The target was a MaoC dehydratase-like protein from Nocardia puris. Its site was a surface of strands, loops and a stretch of helix, where several arginines and a few acidic residues accompanied a set of nonpolar side chains. Every structure and binding effect described here was predicted by computation, not measured.

Target sequence: MSTSVVPAEILGGCHYLRTVGNLPVHIDRQNRLAVAIGGSIRAISMPEHWGYRTKEELRKFSITGPIVWHPFHRLTFLTRALDPRDRDVNAEYVLRYTDSVIIEPGRSVVLPTPGLSGRGWDTPIRDHFRPAMSSVLAALIGCADAERGVK

Starting design, a minibinder of 69 residues in four helices: MELTAEEVIEILKEKSDKVRKLFLAFLVNATEEEYKEVMKFINENAEDLLKEERLKEIEKLLEEILEEN

Structure prediction before any mutation:
Amino acid sequence: MSTSVVPAEILGGCHYLRTVGNLPVHIDRQNRLAVAIGGSIRAISMPEHWGYRTKEELRKFSITGPIVWHPFHRLTFLTRALDPRDRDVNAEYVLRYTDSVIIEPGRSVVLPTPGLSGRGWDTPIRDHFRPAMSSVLAALIGCADAERGVK
Amino acid sequence: MELTAEEVIEILKEKSDKVRKLFLAFLVNATEEEYKEVMKFINENAEDLLKEERLKEIEKLLEEILEEN
Repeated sequence: MSTSVVPAEILGGCHYLRTVGNLPVHIDRQNRLAVAIGGSIRAISMPEHWGYRTKEELRKFSITGPIVWHPFHRLTFLTRALDPRDRDVNAEYVLRYTDSVIIEPGRSVVLPTPGLSGRGWDTPIRDHFRPAMSSVLAALIGCADAERGVK
Repeated sequence: MELTAEEVIEILKEKSDKVRKLFLAFLVNATEEEYKEVMKFINENAEDLLKEERLKEIEKLLEEILEEN
């Protein structure tokens, strides 16, 4: 691939996310913004219909955090880390049931990038706050249990 | 008939949890071209998805794409 100059608006977006969002954002080979997953920066990806239900459940508890919509009908929630002591066997079942995945540390998540279409912030970065992964998982589990008739 | 991404996920649930998770992670970052490439490969080999050799080829393809991001 030929090297190209990174557009100024992409550099500006990177700077904004690094400073305001306190996110380890880089620019990938295709000039897209991407956040490195690991440490205190984690992510859960869901099909968009489960993601919107999870978002609404979180809002009942006044929890709002960054959410990205992606081209293939997925939402990604950016979170803080899951404490290993908070593992829930039911969470793994629900992740499989809902076609959801926790993005492994060491991977990246592509973010909405100025000038590029096909991704957007459903819930944008306005500060450095992110919900705990356990909160997002609990909301997703609640939504899945309600659909299955589990109370 | 061509498999959808949702149908691929359902098949992978039964065959390889590792490849299923890789495919889901792939959908997060994929370009249109990468998506088309992976879905074409899967659909050209749909009858053979039960074979371990095919699952390993899909795994390798997904890992290569994910590592480029």

Each round mutated the working design, meaning the best binder found up to that point.

## Round 1

The combination of E10V, A25L, L27F and E34A gave a predicted worse binder and was dropped. In binder helix 2, L25 reached target I103 and R107, while F27 stayed against target F72 and R74. However, binder I9 and K21 lost their packing, and binder V28 its backbone hydrogen bond to target H70. The added bulk may have shifted the helix.

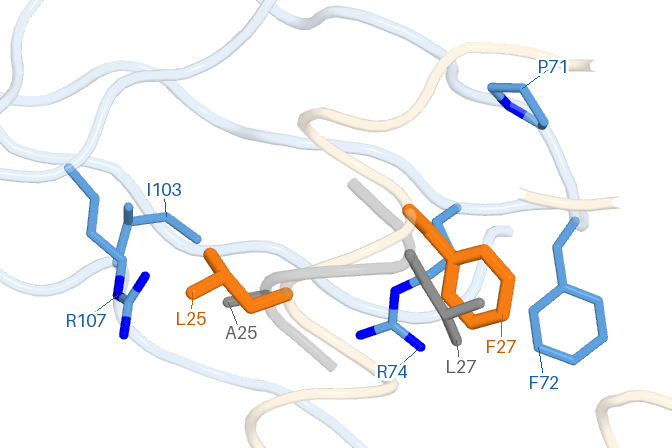
L27F and A25L near target F72, R74, I103 and R107, with old side chains gray, new ones orange and target residues blue. Each close-up shows one of several predicted models, with close polar atoms joined by dashes; some don't hold up in repeat predictions, and the text doesn't count them.

## Round 2

The E10I, N29L, E34D and E68L variant was predicted to bind less tightly than the working design and was discarded. Binder N29, at the end of helix 2, had hydrogen-bonded to the backbone of target S108 and V110, which a leucine side chain cannot do. E68L also removed a salt bridge to target R29.

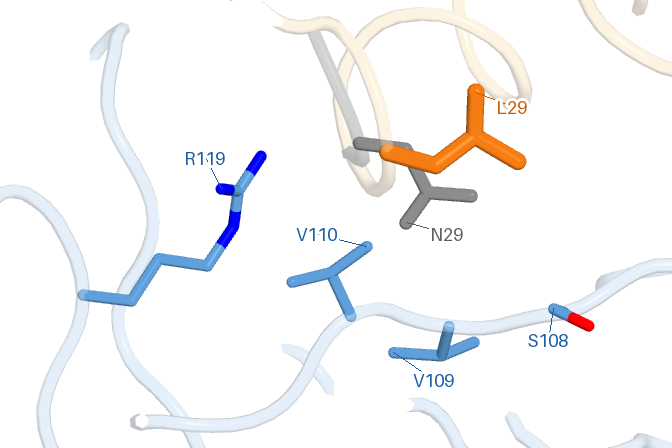
N29L beside target S108, V109, V110 and R119.

## Round 3

With R20D, N29W, T31L and E68Y, predicted binding became far worse, and none was retained. The variant could not be placed reliably on the target, so its contacts were unknown. Tryptophan may have been too large for the space binder N29 occupied.

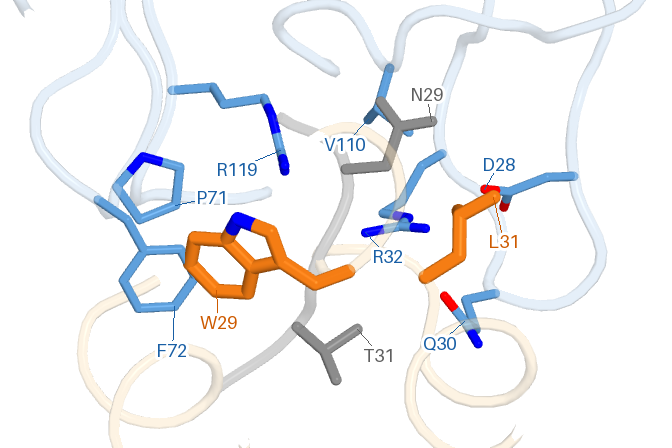
N29W and T31L, laid onto the earlier design's pose, near target Q30, R32, F72 and V110.

## Round 4

For R20Q, L22Y, L24F and N69D, the prediction was much worse binding, and the set was rejected. Binder F24 touched more of the target than leucine had, adding target R74 and S100. Yet binder Q20 only grazed target R96, binder D69 lacked the hydrogen bond to target R32, and binder K13 and N29 each lost a hydrogen bond.

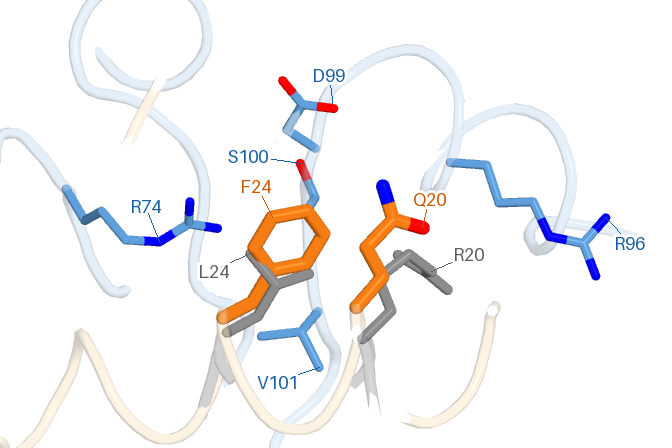
L24F and R20Q among target R74, R96, D99, S100 and V101.

## Round 5

Upon A30G and Y35L, the complex was expected to form less readily, so the working design stood. Binder L35 still lay against target F72, but binder N29 lost its backbone hydrogen bond to target R119. Glycine may have loosened the loop following helix 2.

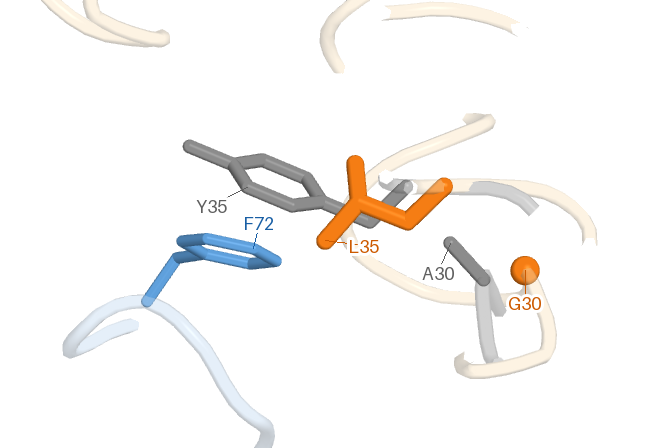
A30G and Y35L with target F72.

## Round 6

In the modelled complex, the D17P, Y35L, L66R and N69A variant bound far less favorably and was set aside. Binder R66 put a positive charge beside target R107, where leucine had packed. N69A removed the hydrogen bond to target R32, and D17P the salt bridge to target R96. Their individual effects could not be separated.

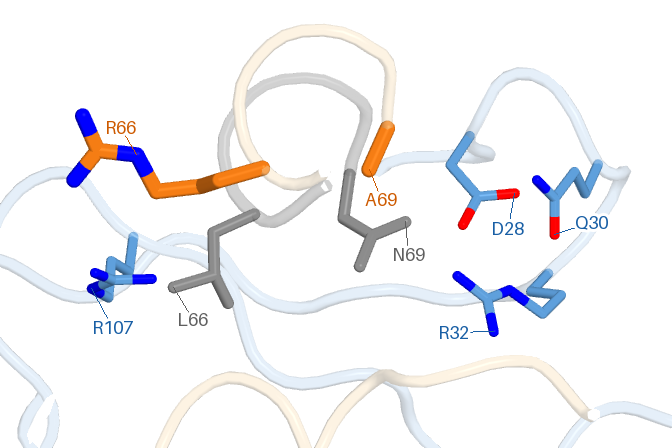
N69A and L66R near target D28, Q30, R32 and R107.

## Round 7

Together, I9L, L24F, V28F and E34A made a far worse binder by prediction and were dropped. No dependable binding geometry emerged. Binder L24 had rested on target D99 and V101, and binder V28 on target H70, so the aromatic rings may have overcrowded this face of helix 2.

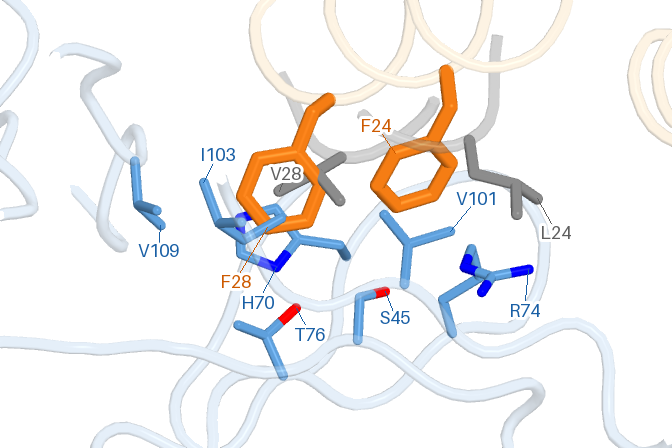
V28F and L24F with target S45, H70, R74, V101 and V109.

## Round 8

The K13I, D17S, V28S and E34I variant was computed to bind less tightly and was not kept. Binder S28 preserved valine's contacts and added a hydrogen bond to target S45. Binder positions 13 and 17, however, gave up their salt bridges to target D99 and R96, which may have outweighed that gain.

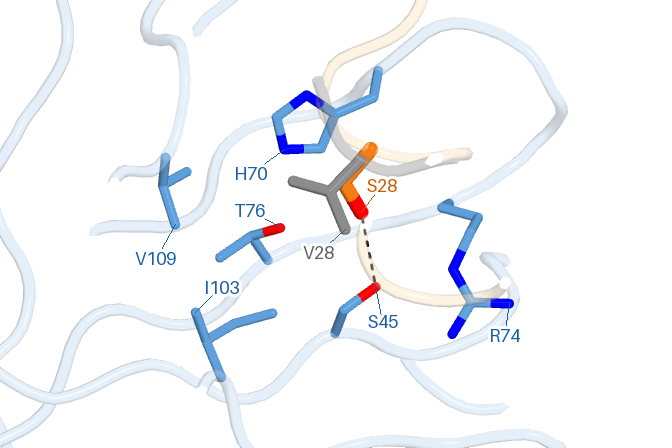
V28S among target S45, H70, R74, T76, I103 and V109.

## Round 9

With N29D, T31S, Y35L and E68A, modelled binding fell sharply, leaving the working design unchanged. Binder D29 lost the hydrogen bond to the backbone of target S108, consistent with aspartate lacking the amide donor of asparagine. E68A removed the salt bridge to target R29.

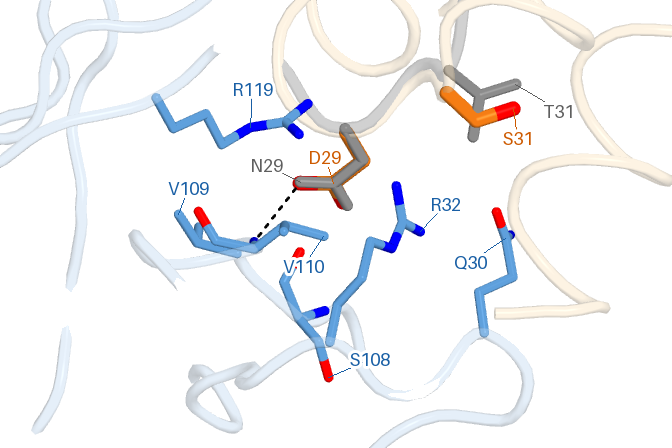
N29D and T31S near target Q30, R32, S108 and V110.

## Round 10

The prediction for L22K, L27R, N29S and A30M was weaker binding, and they were discarded. Binder R27 no longer packed against target F72 and brought like charge close to target R74. The shorter binder S29 missed the backbone of target S108 and V110. New contacts from binder M30 and V28 apparently did not compensate.

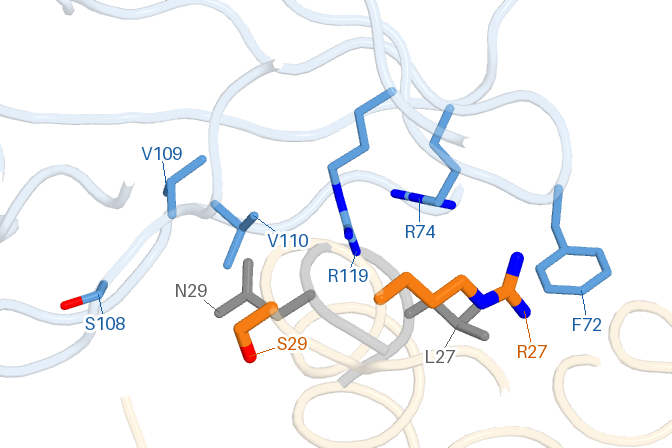
N29S and L27R near target F72, R74, S108 and V110.

## Round 11

Upon K13R, R20H, L49I and L66M, the complex was predicted to form more readily, and this variant became the working design. Binder H20 still packed against target R96, but without arginine's like charge, and gained a hydrogen bond to target D99. Binder R13 kept the salt bridge to target D99 and also lay against target R96. Binder M66 maintained packing on target R107, while binder I49 had no lasting contact. Better charge matching was a plausible cause, although no mutation was isolated.

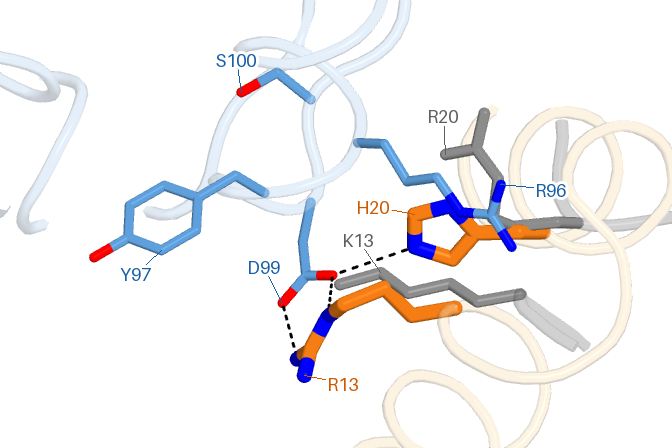
K13R and R20H beside target R96, Y97, D99 and S100.

## Round 12

In the computed complex, the R13F and M66S variant bound far less favorably than the new working design and was rejected. Binder F13 still touched target R96 but could not form a salt bridge with target D99. Binder S66 exchanged packing on target R107 for a hydrogen bond. Either loss could have contributed.

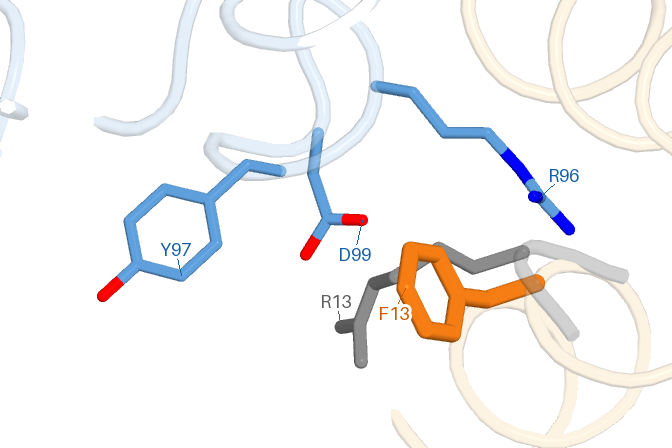
R13F beside target R96, Y97 and D99.

## Round 13

A25G with N29D yielded a predicted poorer binder, and neither was carried forward. Binder position 25 only brushed target V101 and I103 in both forms, though glycine can destabilize a helix. Binder D29 lost asparagine's hydrogen bonds and packing along target S108 to V110, again suggesting a need for the amide.

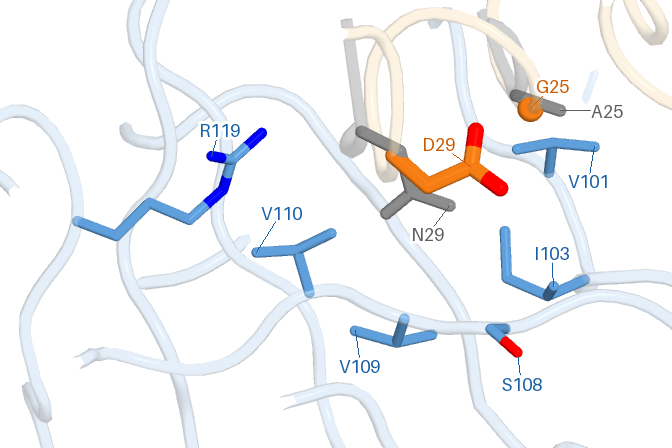
N29D and A25G near target V101, I103, S108 and V110.

## Round 14

The A5L and D17P variant was predicted to bind more tightly and became the working design. Binder L5 offered a larger nonpolar side chain to target F72, which alanine had already contacted. Binder P17, early in helix 2, stayed against target R96 while removing a negative charge near target E92. Either could have helped, and D17P, part of the much poorer set in round 6, was at least tolerated here.

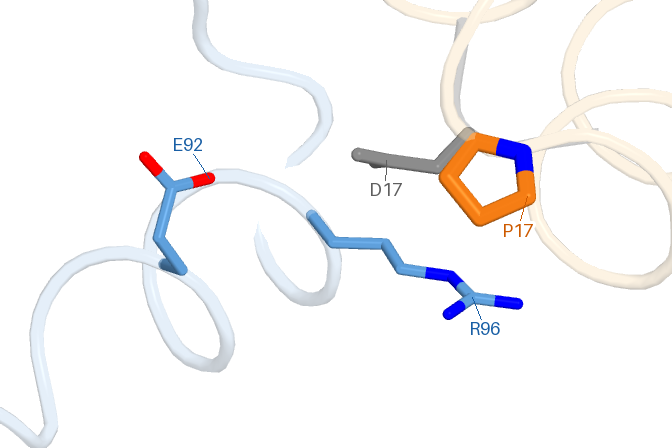
D17P beside target E92 and R96.

## Round 15

With R13K, A46P, K51S and L55I, predicted binding stayed about where it was, and the working design was retained. Binder K13 preserved the salt bridge to target D99, suggesting that either positive residue could serve. The other mutated positions made no persistent contact with the target.

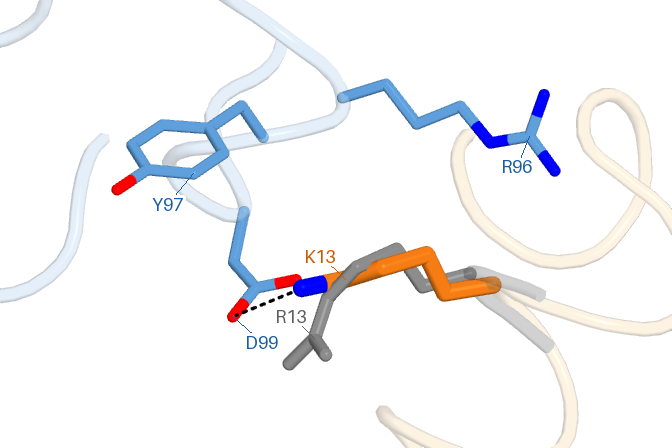
R13K beside target R96, Y97 and D99.

## Round 16

For K21R, Y35L, I42F and L50Y, essentially no change in binding was predicted, and they were not adopted. Binder R21 lost lysine's salt bridge to target E92 but still packed against target V101. Binder L35 kept contact with target F72, and binder positions 42 and 50 stayed off the interface. This hinted that earlier declines involving Y35L owed more to the accompanying mutations.

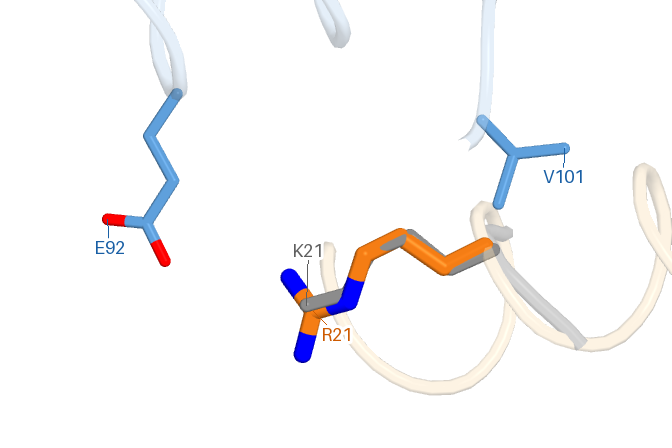
K21R beside target E92 and V101.

## Final design and target preferences

The best design overall came from round 14. It carried A5L, K13R, D17P, R20H, L49I and L66M, and was predicted to bind better than the start, with a confidently modelled interface.

Final sequence: MELTLEEVIEILREKSPKVHKLFLAFLVNATEEEYKEVMKFINENAEDILKEERLKEIEKLLEEIMEEN

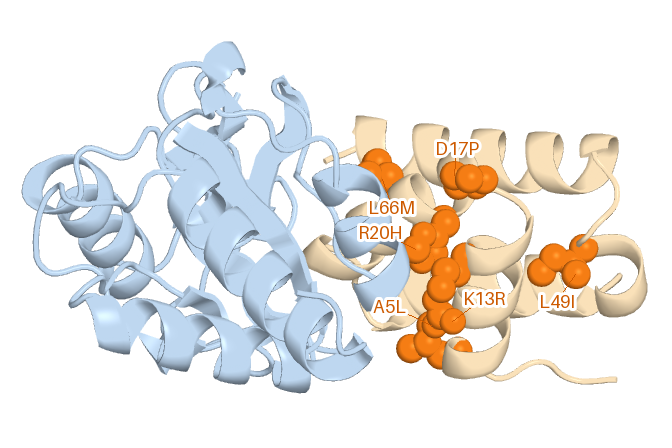
The final complex, with the target pale blue, the binder pale orange and side chains that differ from the start as orange spheres.

The predictions favored an interface built on binder helix 2. Asparagine at binder position 29 hydrogen-bonded to the backbone of target S108 and V110, and every variant replacing it fared worse, though always with other mutations present. Moderately sized aliphatic residues, binder L24, L27 and V28, covered target V101, F72 and V109, respectively.

Around target E92, R96 and D99, the favored binder had arginine or lysine at position 13, an uncharged proline at 17 and a hydrogen-bonding histidine at 20. Binder L5 and Y35 added nonpolar packing on target F72, and binder M66 on target R107.

The predictions disfavored variants with aromatic bulk at binder positions 24, 27 or 28, glycine in or just after helix 2, new positive charges beside target R74 or R107, or no salt bridge from binder position 13 to target D99.